User: The target is bacterial small ribosomal subunit protein bS18: MAYRRRKKKIKKCRLCEMKLDYVDYKDTRLLSEFLTDKGKIIPKRLTGNCSKHQRMVKVAIKRARQMGLLPYLKI

The starting antibody Fv, with heavy (HC) and light (LC) chains each numbered sequentially, is: VH: EVQLVQSGAEVKKPGSSVKVSCKASGYTFTNYYVHWVRQAPGQGLEWIGEINSLAGSTKYNQKFKDRATLTVDKSTSTAYMELSSLRSEDTAVYYCARSDVFNGPSKKDVWGQGTLVTVSS VL: DIQMTQSPSSVSASVGDRVTITCKASQSIGDRLAWYQQKPGKSPKLLIYKAYILASGVPSRFSDSGSGTDFTLTISSLQPEDFATYFCQQSDYTSDTFGGGTKVEIK

Computed backbone of the complex, before any changes:
């Protein structure tokens, strides 16, 4: 067993707490928190995002890749 | 081999500017942020800011946003930090460090050797 | 900005001892915490990121516990090479902040 689950608590959408009404595709620092080490988008159940913000993050990441601001997958 | 190699030590007068370079090798430069972190003698670490090597976009510690300028030259895989209006309290070792654009900024896995900047009257 | 309070500022311990170092964030940072080791005259070295993931090549005697605001670095059995200063770092969506550091001295 390499690692235990560390957090089994009620997850709160951090982006709701920041009161973001949209997710800026140019803010790659924010977007990077929602990518795996290979560049896949982390699913909602693991991010703690509400459905609205998860959709915004997904759209923003795909747009950032298209605009050359984030690489696609590693390897 | 993955490396960040910084420019040499500098001695500056108050009110002047300094520009420290950080040359990257052994990896795809544009897949990483470059961060700048300083350490005054005998003190802790202080984050100055970061630059996305691909996009050129920056974020700064609010303390430095009016005096620090981060840039990259993708053709030479080199990052730069310029700090203006130097004061004696800016005397510190300045480090560059990379973080992967995919894992968020917490993973600064490779650091430069540091550049001592001394500000004295 | 998020403040990071690290304690103790120093600790003296013997080889083989269990050493704990704590960091407290002024607000919840989830798992956005890293630990660095720094030896005199050297650059920081990453130990742990994302609160509990060991960096490549870091011995398993290093671990982190905690979440949200309170984090603890544990060295389960101190070795001579672990004499160093340790820093925590938070990495929220806008900025990084380091703790004040903990110097681990071997008796």
């Amino acid at each position: 067993m390499a690692y235990r689950r560390r957090k089994k608590k009620i997850k709160k959408c951090r982006l709701c707490e920041m009161k973001l009404d949209y997710v800026d595709y140019k803010d790659t620092r924010l977007l990077s928190e929602f990518l795996t080490d290979k560049g896949k988008i982390i699913p909602k159940r693991l991010t703690g995002n509400c459905s609205k913000h998860q959709r915004m993050v997904k759209v923003a990441i795909k747009r950032a890749r298209q605009m050359g601001l984030l690489p696609y997958l590693k390897i | 081999e993955v490396q960040l190699v910084q420019s040499g030590a500098e001695v500056k007068k108050p009110g002047s500017s300094v520009k420290v370079s950080c040359k990257a090798s052994g990896y795809t430069f544009t897949n990483y942020y470059v961060h700048w972190v300083r350490q005054a003698p005998g003190q802790g670490l202080e984050w100055i800011g970061e630059i996305n090597s691909l996009a050129g976009s920056t974020k700064y510690n609010q303390k430095f946003k009016d005096r620090a300028t981060l840039t990259v030259d993708k053709s030479t895989s080199t990052a730069y930090m310029e700090l203006s209006s130097l004061r004696s309290e800016d005397t510190a070792v300045y480090y560059c460090a990379r973080s992967d654009v995919f894992n968020g900024p917490s993973k600064k896995d490779v650091w430069g050797q540091g550049t001592l900047v001394t500000v004295s009257s | 900005d998020i403040q990071m309070t690290q304690s103790p500022s120093s600790v003296s311990a013997s080889v083989g001892d269990r050493v704990t170092i704590t960091c407290k964030a002024s607000q919840s940072i989830g798992d956005r915490l890293a630990w660095y080791q720094q030896k005199p005259g050297k650059s920081p070295k990453l130990l742990i990121y994302k609160a509990y993931i060991l960096a490549s090549g870091v011995p398993s005697r290093f671990s982190d516990s905690g979440s949200g605001t309170d984090f603890t670095l544990t060295i389960s059995s101190l070795q001579p090479e672990d004499f160093a200063t340790y820093f925590c770092q938070q990495s929220d969506y806008t900025s990084d902040t380091f703790g004040g550091g903990t110097k681990v001295e071997i008796k």

Advisor: All structures and outcomes here are computed predictions, and none has been confirmed by experiment.

User: The first candidate is HC Tyr33→Phe/LC Tyr93→Phe. HC Tyr33 hydrogen-bonds to target Thr28 and Arg29, while LC Tyr93 lies against target Arg14, Leu15, Met18, Leu30 and Glu33. Does the pair favour binding or disfavour it?

Advisor: It strongly favours predicted binding, and this becomes the working design. HC Phe33 gives up the hydrogen bonds but keeps its packing and adds target Ser32. LC Phe93 adds target Phe34, and salt bridges form from LC Lys50 to target Glu33 and LC Asp92 to target Arg14. One or both sites may prefer a ring with no hydroxyl to bury.

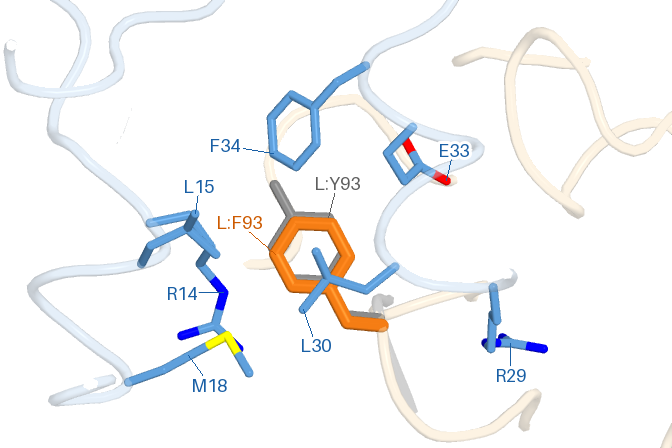
LC Tyr93→Phe, old side chain grey and new orange, with target residues including Leu15, Met18, Leu30 and Phe34 in blue. These views use one predicted model apiece and draw its polar contacts as dashes; the description keeps to bonds found in a majority of the models.

User: LC Ile53→Val changes a residue with no lasting target contact. Is that a stronger binder, a weaker binder or no change?

Advisor: No change is predicted, so the working design stays. Valine makes no lasting contact either, which probably explains it. A hydrogen bond appears elsewhere, between HC Tyr32 and target Lys74, without evident benefit.

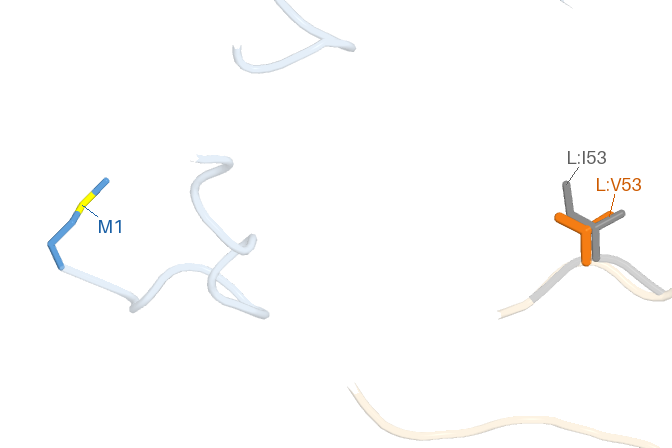
LC Ile53→Val, shown with target Met1.

User: In HC Tyr32→Glu/LC Ile53→Thr/LC Asp92→Leu, the tyrosine grazes target Lys74, the isoleucine is free, and the aspartate pairs with target Arg14 and makes a backbone hydrogen bond to Arg29. Keep it or drop it?

Advisor: Drop it; predicted binding suffers badly. LC Leu92 loses both polar interactions, and HC Leu54 slips off target Gly68 and Leu70. New hydrogen bonds from LC Gln27 and Ser91 do not compensate. Removing an acid beside the target's arginines is a plausible cause, though it is not isolated.

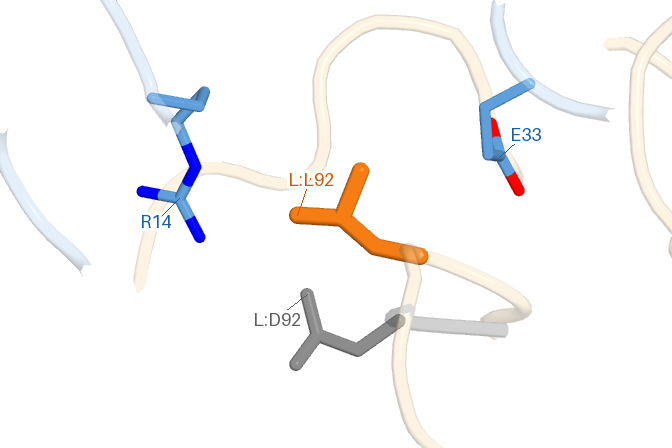
LC Asp92→Leu beside target Arg14 and Glu33.

User: Take HC Phe33→Tyr/LC Asp31→Leu. The phenylalanine rests on target Thr28, Arg29 and Ser32, and the aspartate has no steady partner. Would this candidate hold the target more firmly?

Advisor: No, far less firmly in the model. HC Tyr33 regains its hydrogen bonds but loses target Ser32, and the bridge from LC Lys50 to target Glu33 goes. LC Leu31 stays out of contact, so the returning hydroxyl is the likelier culprit, consistent with the first candidate.

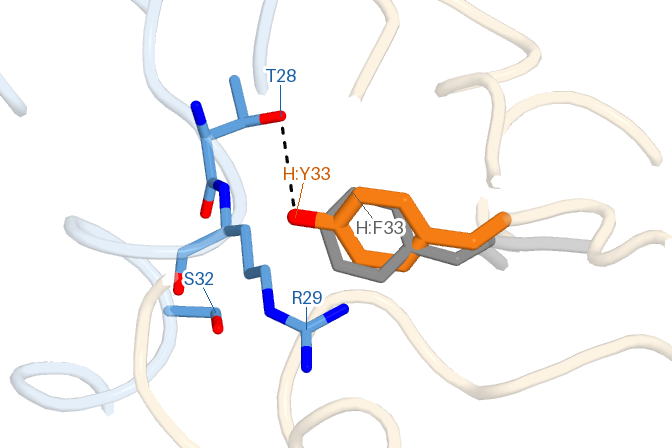
HC Phe33→Tyr with target Thr28, Arg29 and Ser32.

User: Next is HC Phe102→Ile/LC Ile53→Leu/LC Phe93→Tyr. HC Phe102 contacts target Leu35, Asp37 to Gly39, Pro71, Leu73 and Lys74. LC Ile53 is free, and LC Phe93 sits against the target's helices. True or false: this binds less tightly than the working design.

Advisor: True, it is predicted to bind much less tightly. HC Ile102 reaches only target Pro71, and LC Tyr93 loses target Leu15 and Phe34. Isoleucine probably cannot span the target's loops as a ring does, while the hydroxyl may unsettle the nonpolar helical patch.

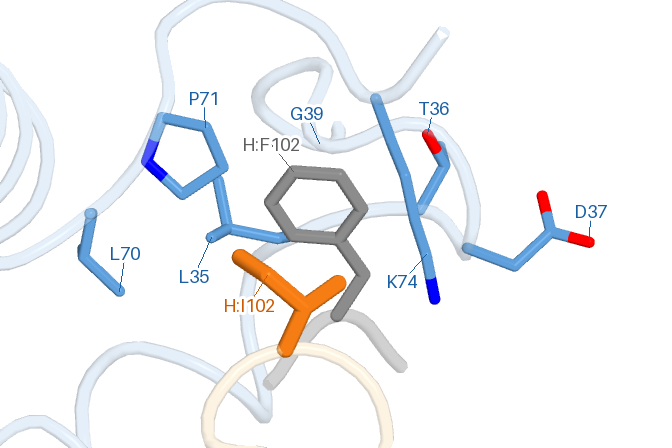
HC Phe102→Ile among target Leu35, Asp37, Gly39, Pro71 and Lys74.

User: LC Arg32 touches target Glu33 and sits near the like-charged target Arg14. Does LC Arg32→Lys make the association less stable?

Advisor: No, computed stability is about the same, and arginine stays. Lysine forms a salt bridge with target Glu33 while LC Lys50 loses its own, so one bridge seems merely to substitute for another. The positive charge near target Arg14 remains.

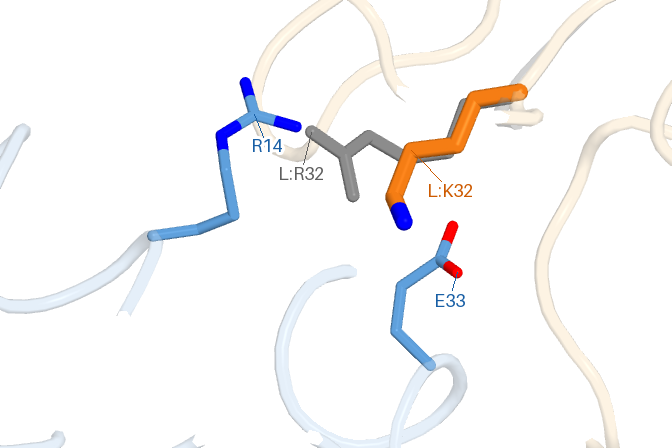
LC Arg32→Lys near target Arg14 and Glu33.

User: Consider HC Glu50→Trp/HC Val101→His/HC Asn103→His. The glutamate pairs with target Arg29, the valine touches target Pro71, and the asparagine's backbone hydrogen-bonds to target Ser32 and Leu35. Is binding favoured or disfavoured?

Advisor: Heavily disfavoured, by prediction. The complex settles into no reliable arrangement, so the new contacts cannot be described. Exchanging a charge partner of target Arg29 for a bulky ring could be responsible, but that is conjecture.

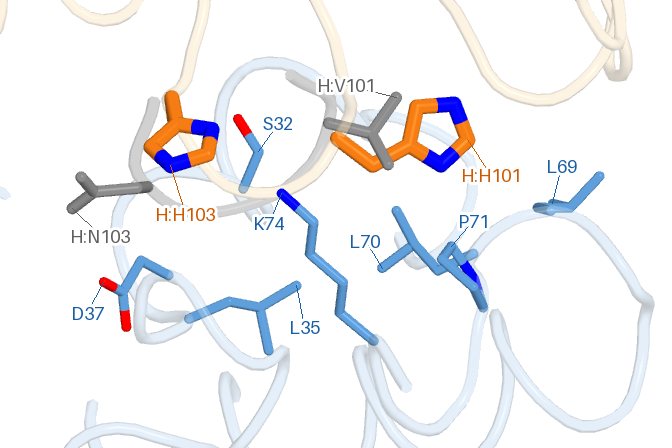
HC Val101→His/HC Asn103→His with target Ser32, Leu35, Leu70 and Pro71.

User: HC Phe102→Glu/HC Asn103→Val replaces the ring spanning the target's loops and that same backbone-bonded asparagine. Which bin does it go in: stronger, weaker or unchanged?

Advisor: A much weaker predicted binder. HC Glu102 retains only target Pro71, HC Val103 has no stable contact, and HC Phe33 and Gly104 let go of target Ser32. Both candidates lacking a ring at HC 102 fare badly, suggesting that it anchors CDR-H3, although neither changes it alone.

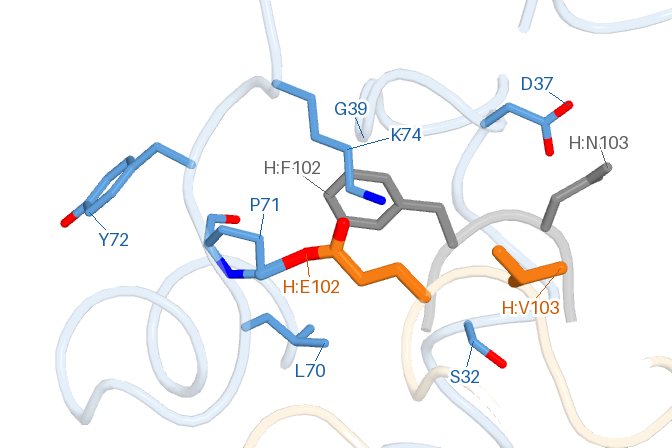
HC Phe102→Glu/HC Asn103→Val with target Ser32, Asp37, Gly39, Pro71 and Lys74.

User: HC Asp100 forms a salt bridge with target Lys74. Would you keep HC Asp100→Ser or drop it?

Advisor: Keep it; predicted binding improves, and it joins the working design. Serine has no steady target contact, and HC Phe102 loses target Lys38, so the contacts do not explain the gain. Perhaps the bridge does not repay the cost of stripping water from the charges.

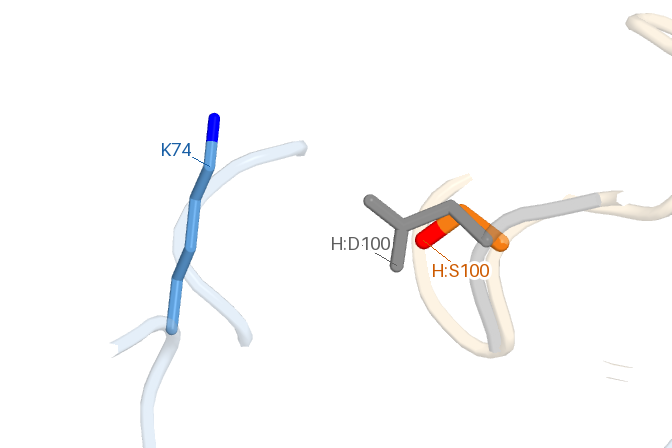
HC Asp100→Ser beside target Lys74.

User: In HC Ser57→Ile/HC Val101→Leu/HC Pro105→Leu, the serine brushes target Lys26 and Thr28, the valine meets target Leu70 and Pro71, and the proline lies on target Arg29. Would the binder hold on more firmly with these replacements?

Advisor: Yes, more firmly in the prediction, and all three enter the working design. HC Ile57 packs against target Lys26 and Leu69, while HC Leu101 keeps Pro71. HC Leu105 keeps target Arg29 and adds packing and a backbone hydrogen bond to Glu33, though neighbouring backbone bonds are lost. Extra nonpolar contact probably helps, but no single replacement can take the credit.

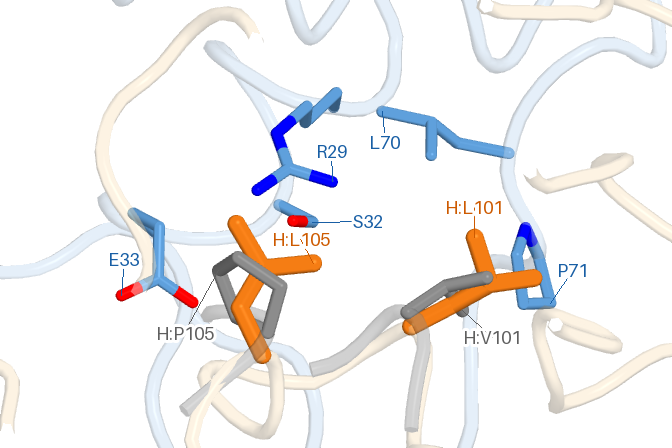
HC Val101→Leu/HC Pro105→Leu with target Arg29, Glu33, Leu70 and Pro71.

User: HC Ile57 now covers target Lys26 and Leu69. True or false: HC Ile57→Leu loosens binding.

Advisor: False; modelled binding is roughly equal, and isoleucine stays. Leucine touches the same residues, so the branching of this side chain seems unimportant.

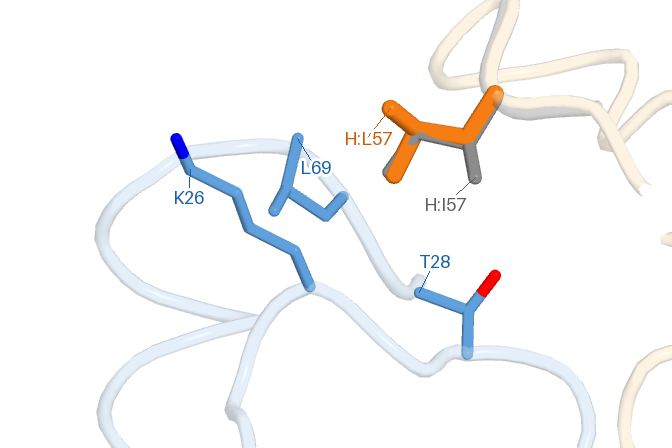
HC Ile57→Leu near target Lys26, Thr28 and Leu69.

User: HC Lys59 makes a salt bridge to target Asp27 and leans on Arg29. Does HC Lys59→His destabilise the complex?

Advisor: No, expected stability is about the same, and lysine is retained. Histidine hydrogen-bonds to target Asp27 and still meets Arg29, so a polar partner appears sufficient without a full charge.

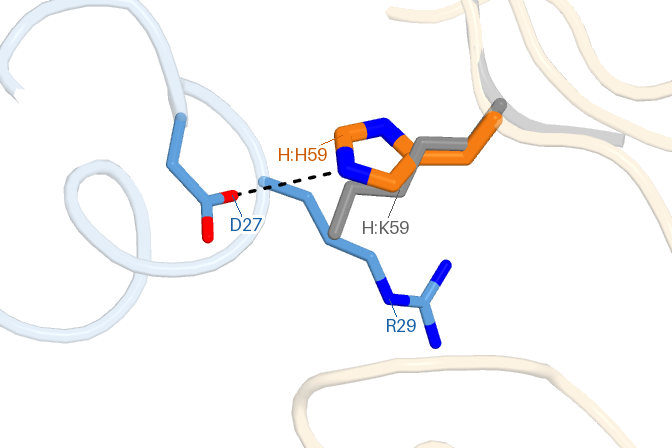
HC Lys59→His with target Asp27 and Arg29.

User: HC Phe102 currently contacts target Leu35, Asp37, Gly39, Pro71, Leu73 and Lys74. Does HC Phe102→Tyr favour binding or disfavour it?

Advisor: Neither, the prediction suggests, so phenylalanine stays. Tyrosine loses target Leu35 and Leu73 but picks up Lys38, and LC Lys50 pairs with target Glu33. The ring still spans both loops, which is probably what matters.

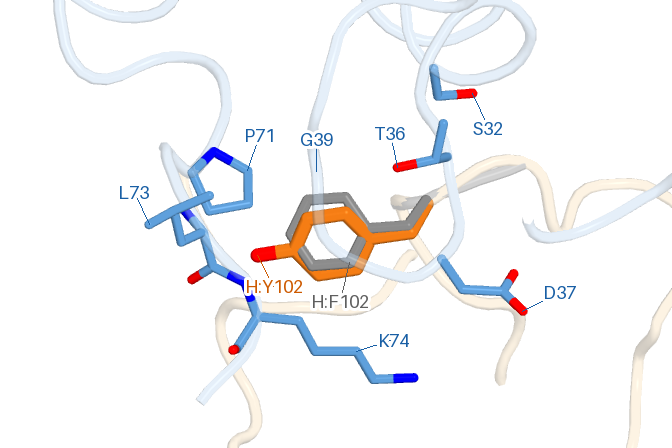
HC Phe102→Tyr among target Asp37, Gly39, Pro71, Leu73 and Lys74.

User: HC Leu54→His/HC Ala55→Tyr/HC Phe102→Tyr combines that replacement with two in CDR-H2, where the leucine lies along target Gly68 to Pro71 and the alanine touches target Leu69. Stronger binder, weaker binder or no change?

Advisor: Weaker, as modelled. HC His54 hydrogen-bonds to the backbone of target Gly68 and retains the other contacts, HC Tyr55 stays on target Leu69, and HC Tyr102 still spans the loops. Since that last replacement is neutral alone, the CDR-H2 pair is the likely cause, perhaps being too polar or bulky for this nonpolar stretch.

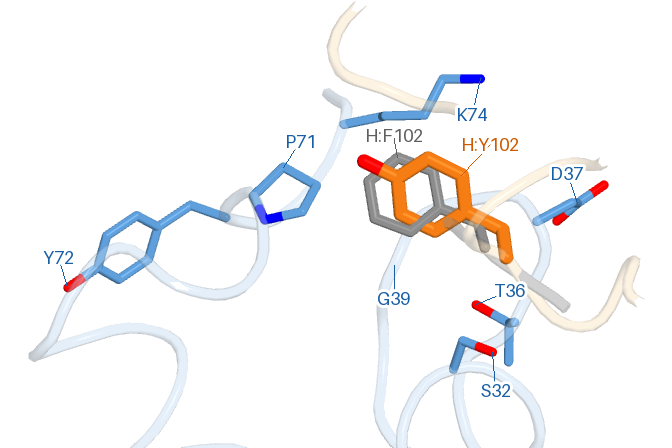
HC Phe102→Tyr in this combination, with target Asp37, Gly39, Pro71 and Lys74.

User: HC Asn103 shares a backbone hydrogen bond with target Ser32 and touches Glu33. Is HC Asn103→His one to keep or drop?

Advisor: Either way; predicted binding hardly shifts, and asparagine stays. Histidine preserves both interactions and adds target Thr36. A bond between backbones presumably leaves some freedom in the side chain.

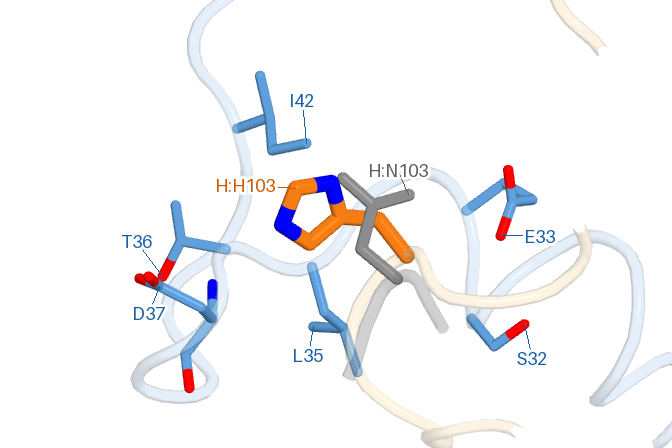
HC Asn103→His near target Ser32, Glu33 and Thr36.

User: In HC Thr28→Ile/HC Leu105→Phe, the threonine skims target Ile75, and the leucine engages target Arg29 and Glu33. Would this pair give a firmer hold?

Advisor: No, the computed hold is about as firm as before, and the working design stands. Neither new residue keeps a steady contact, while LC Arg32 settles against target Arg14. The contacts of HC Leu105 therefore look dispensable.

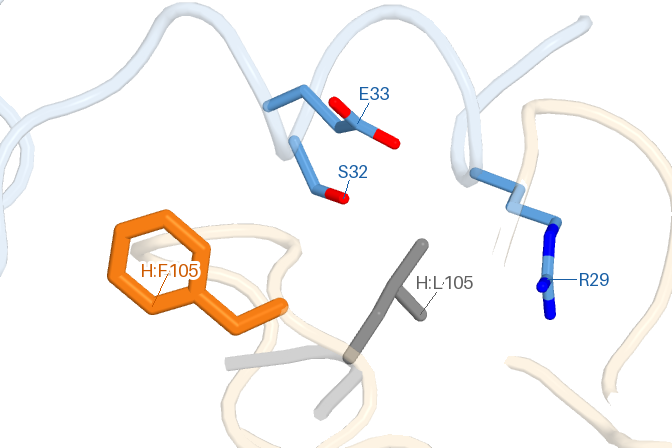
HC Leu105→Phe with target Arg29, Ser32 and Glu33.

User: HC Leu105→Asp/LC Thr94→Trp replaces that leucine again, along with a threonine that just reaches target Arg29. Does the association become less stable?

Advisor: No, predicted stability is similar, and neither is carried forward. HC Asp105 disengages, LC Trp94 rests on target Met18, and HC Asn103 shifts from target Glu33 to Leu35 and Asp37. Gains may offset losses, or both positions may matter little.

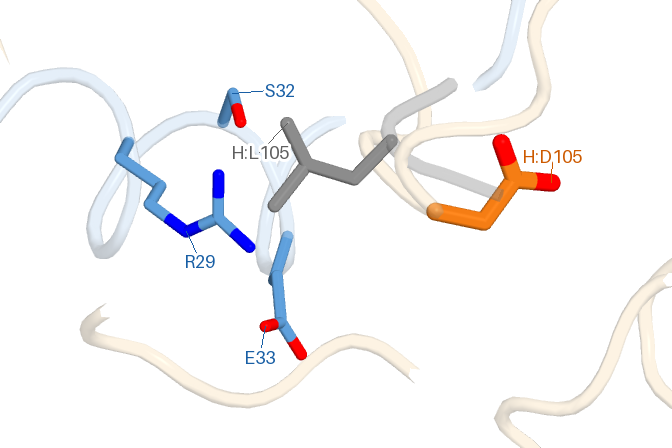
HC Leu105→Asp with target Arg29, Ser32 and Glu33.

User: In HC Asn31→Trp/LC Arg32→Asp, the asparagine grazes target Pro71, Lys74 and Ile75, and the arginine lies near target Arg14. True or false: this binds less tightly than the working design.

Advisor: False; binding is predicted to be roughly equal, so the working design is unchanged. HC Trp31 packs against target Pro71 and Lys74. LC Asp32 pairs with target Arg14 but also lies near target Glu33, possibly trading one repulsion for another.

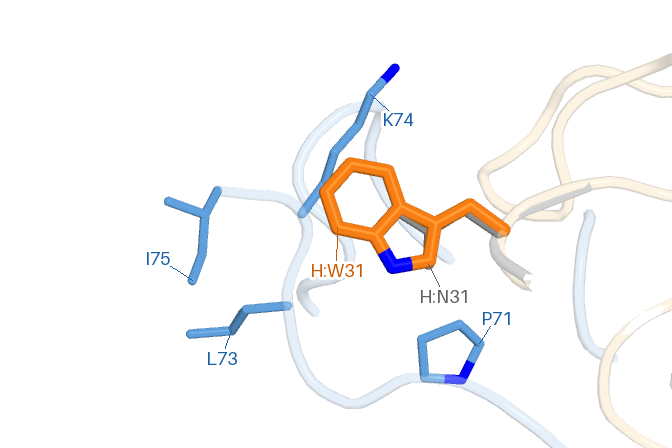
HC Asn31→Trp with target Pro71, Leu73, Lys74 and Ile75.

User: Which design comes out best, and what does this target want from a binder?

Advisor: The best carries HC Tyr33→Phe/HC Ser57→Ile/HC Asp100→Ser/HC Val101→Leu/HC Pro105→Leu/LC Tyr93→Phe. It has a confidently modelled interface and far better predicted binding than the start. Its sequence is: VH: EVQLVQSGAEVKKPGSSVKVSCKASGYTFTNYFVHWVRQAPGQGLEWIGEINSLAGITKYNQKFKDRATLTVDKSTSTAYMELSSLRSEDTAVYYCARSSLFNGLSKKDVWGQGTLVTVSS VL: DIQMTQSPSSVSASVGDRVTITCKASQSIGDRLAWYQQKPGKSPKLLIYKAYILASGVPSRFSDSGSGTDFTLTISSLQPEDFATYFCQQSDFTSDTFGGGTKVEIK

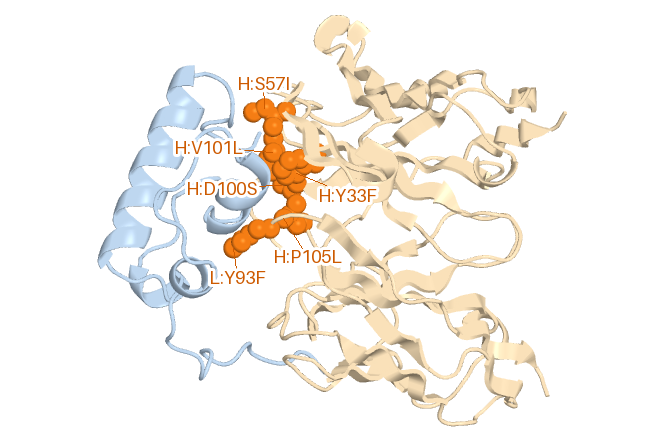
The whole final complex, target pale blue and binder pale orange, with side chains that differ from the start as orange spheres.

The predictions favour aromatic rings at three sites: phenylalanine at HC 33 against target Arg29 and Ser32, phenylalanine at LC 93 against target Leu15, Met18, Leu30 and Phe34, and phenylalanine or tyrosine at HC 102 between the target's loops. They also favour aliphatic side chains at HC 54, 55, 57 and 101 along target Gly68 to Pro71, and serine over aspartate at HC 100. The best design keeps HC Glu50, LC Asp92 and LC Asp96 around target Arg29, while HC 59, 103 and 105 and LC 32 tolerate some variation.

They argue against tyrosine at HC 33 or LC 93, losing the ring at HC 102, polar rings at HC 54 and 55, and hydrophobic replacements for HC Glu50 or LC Asp92, though each of these warnings rests on candidates with several replacements.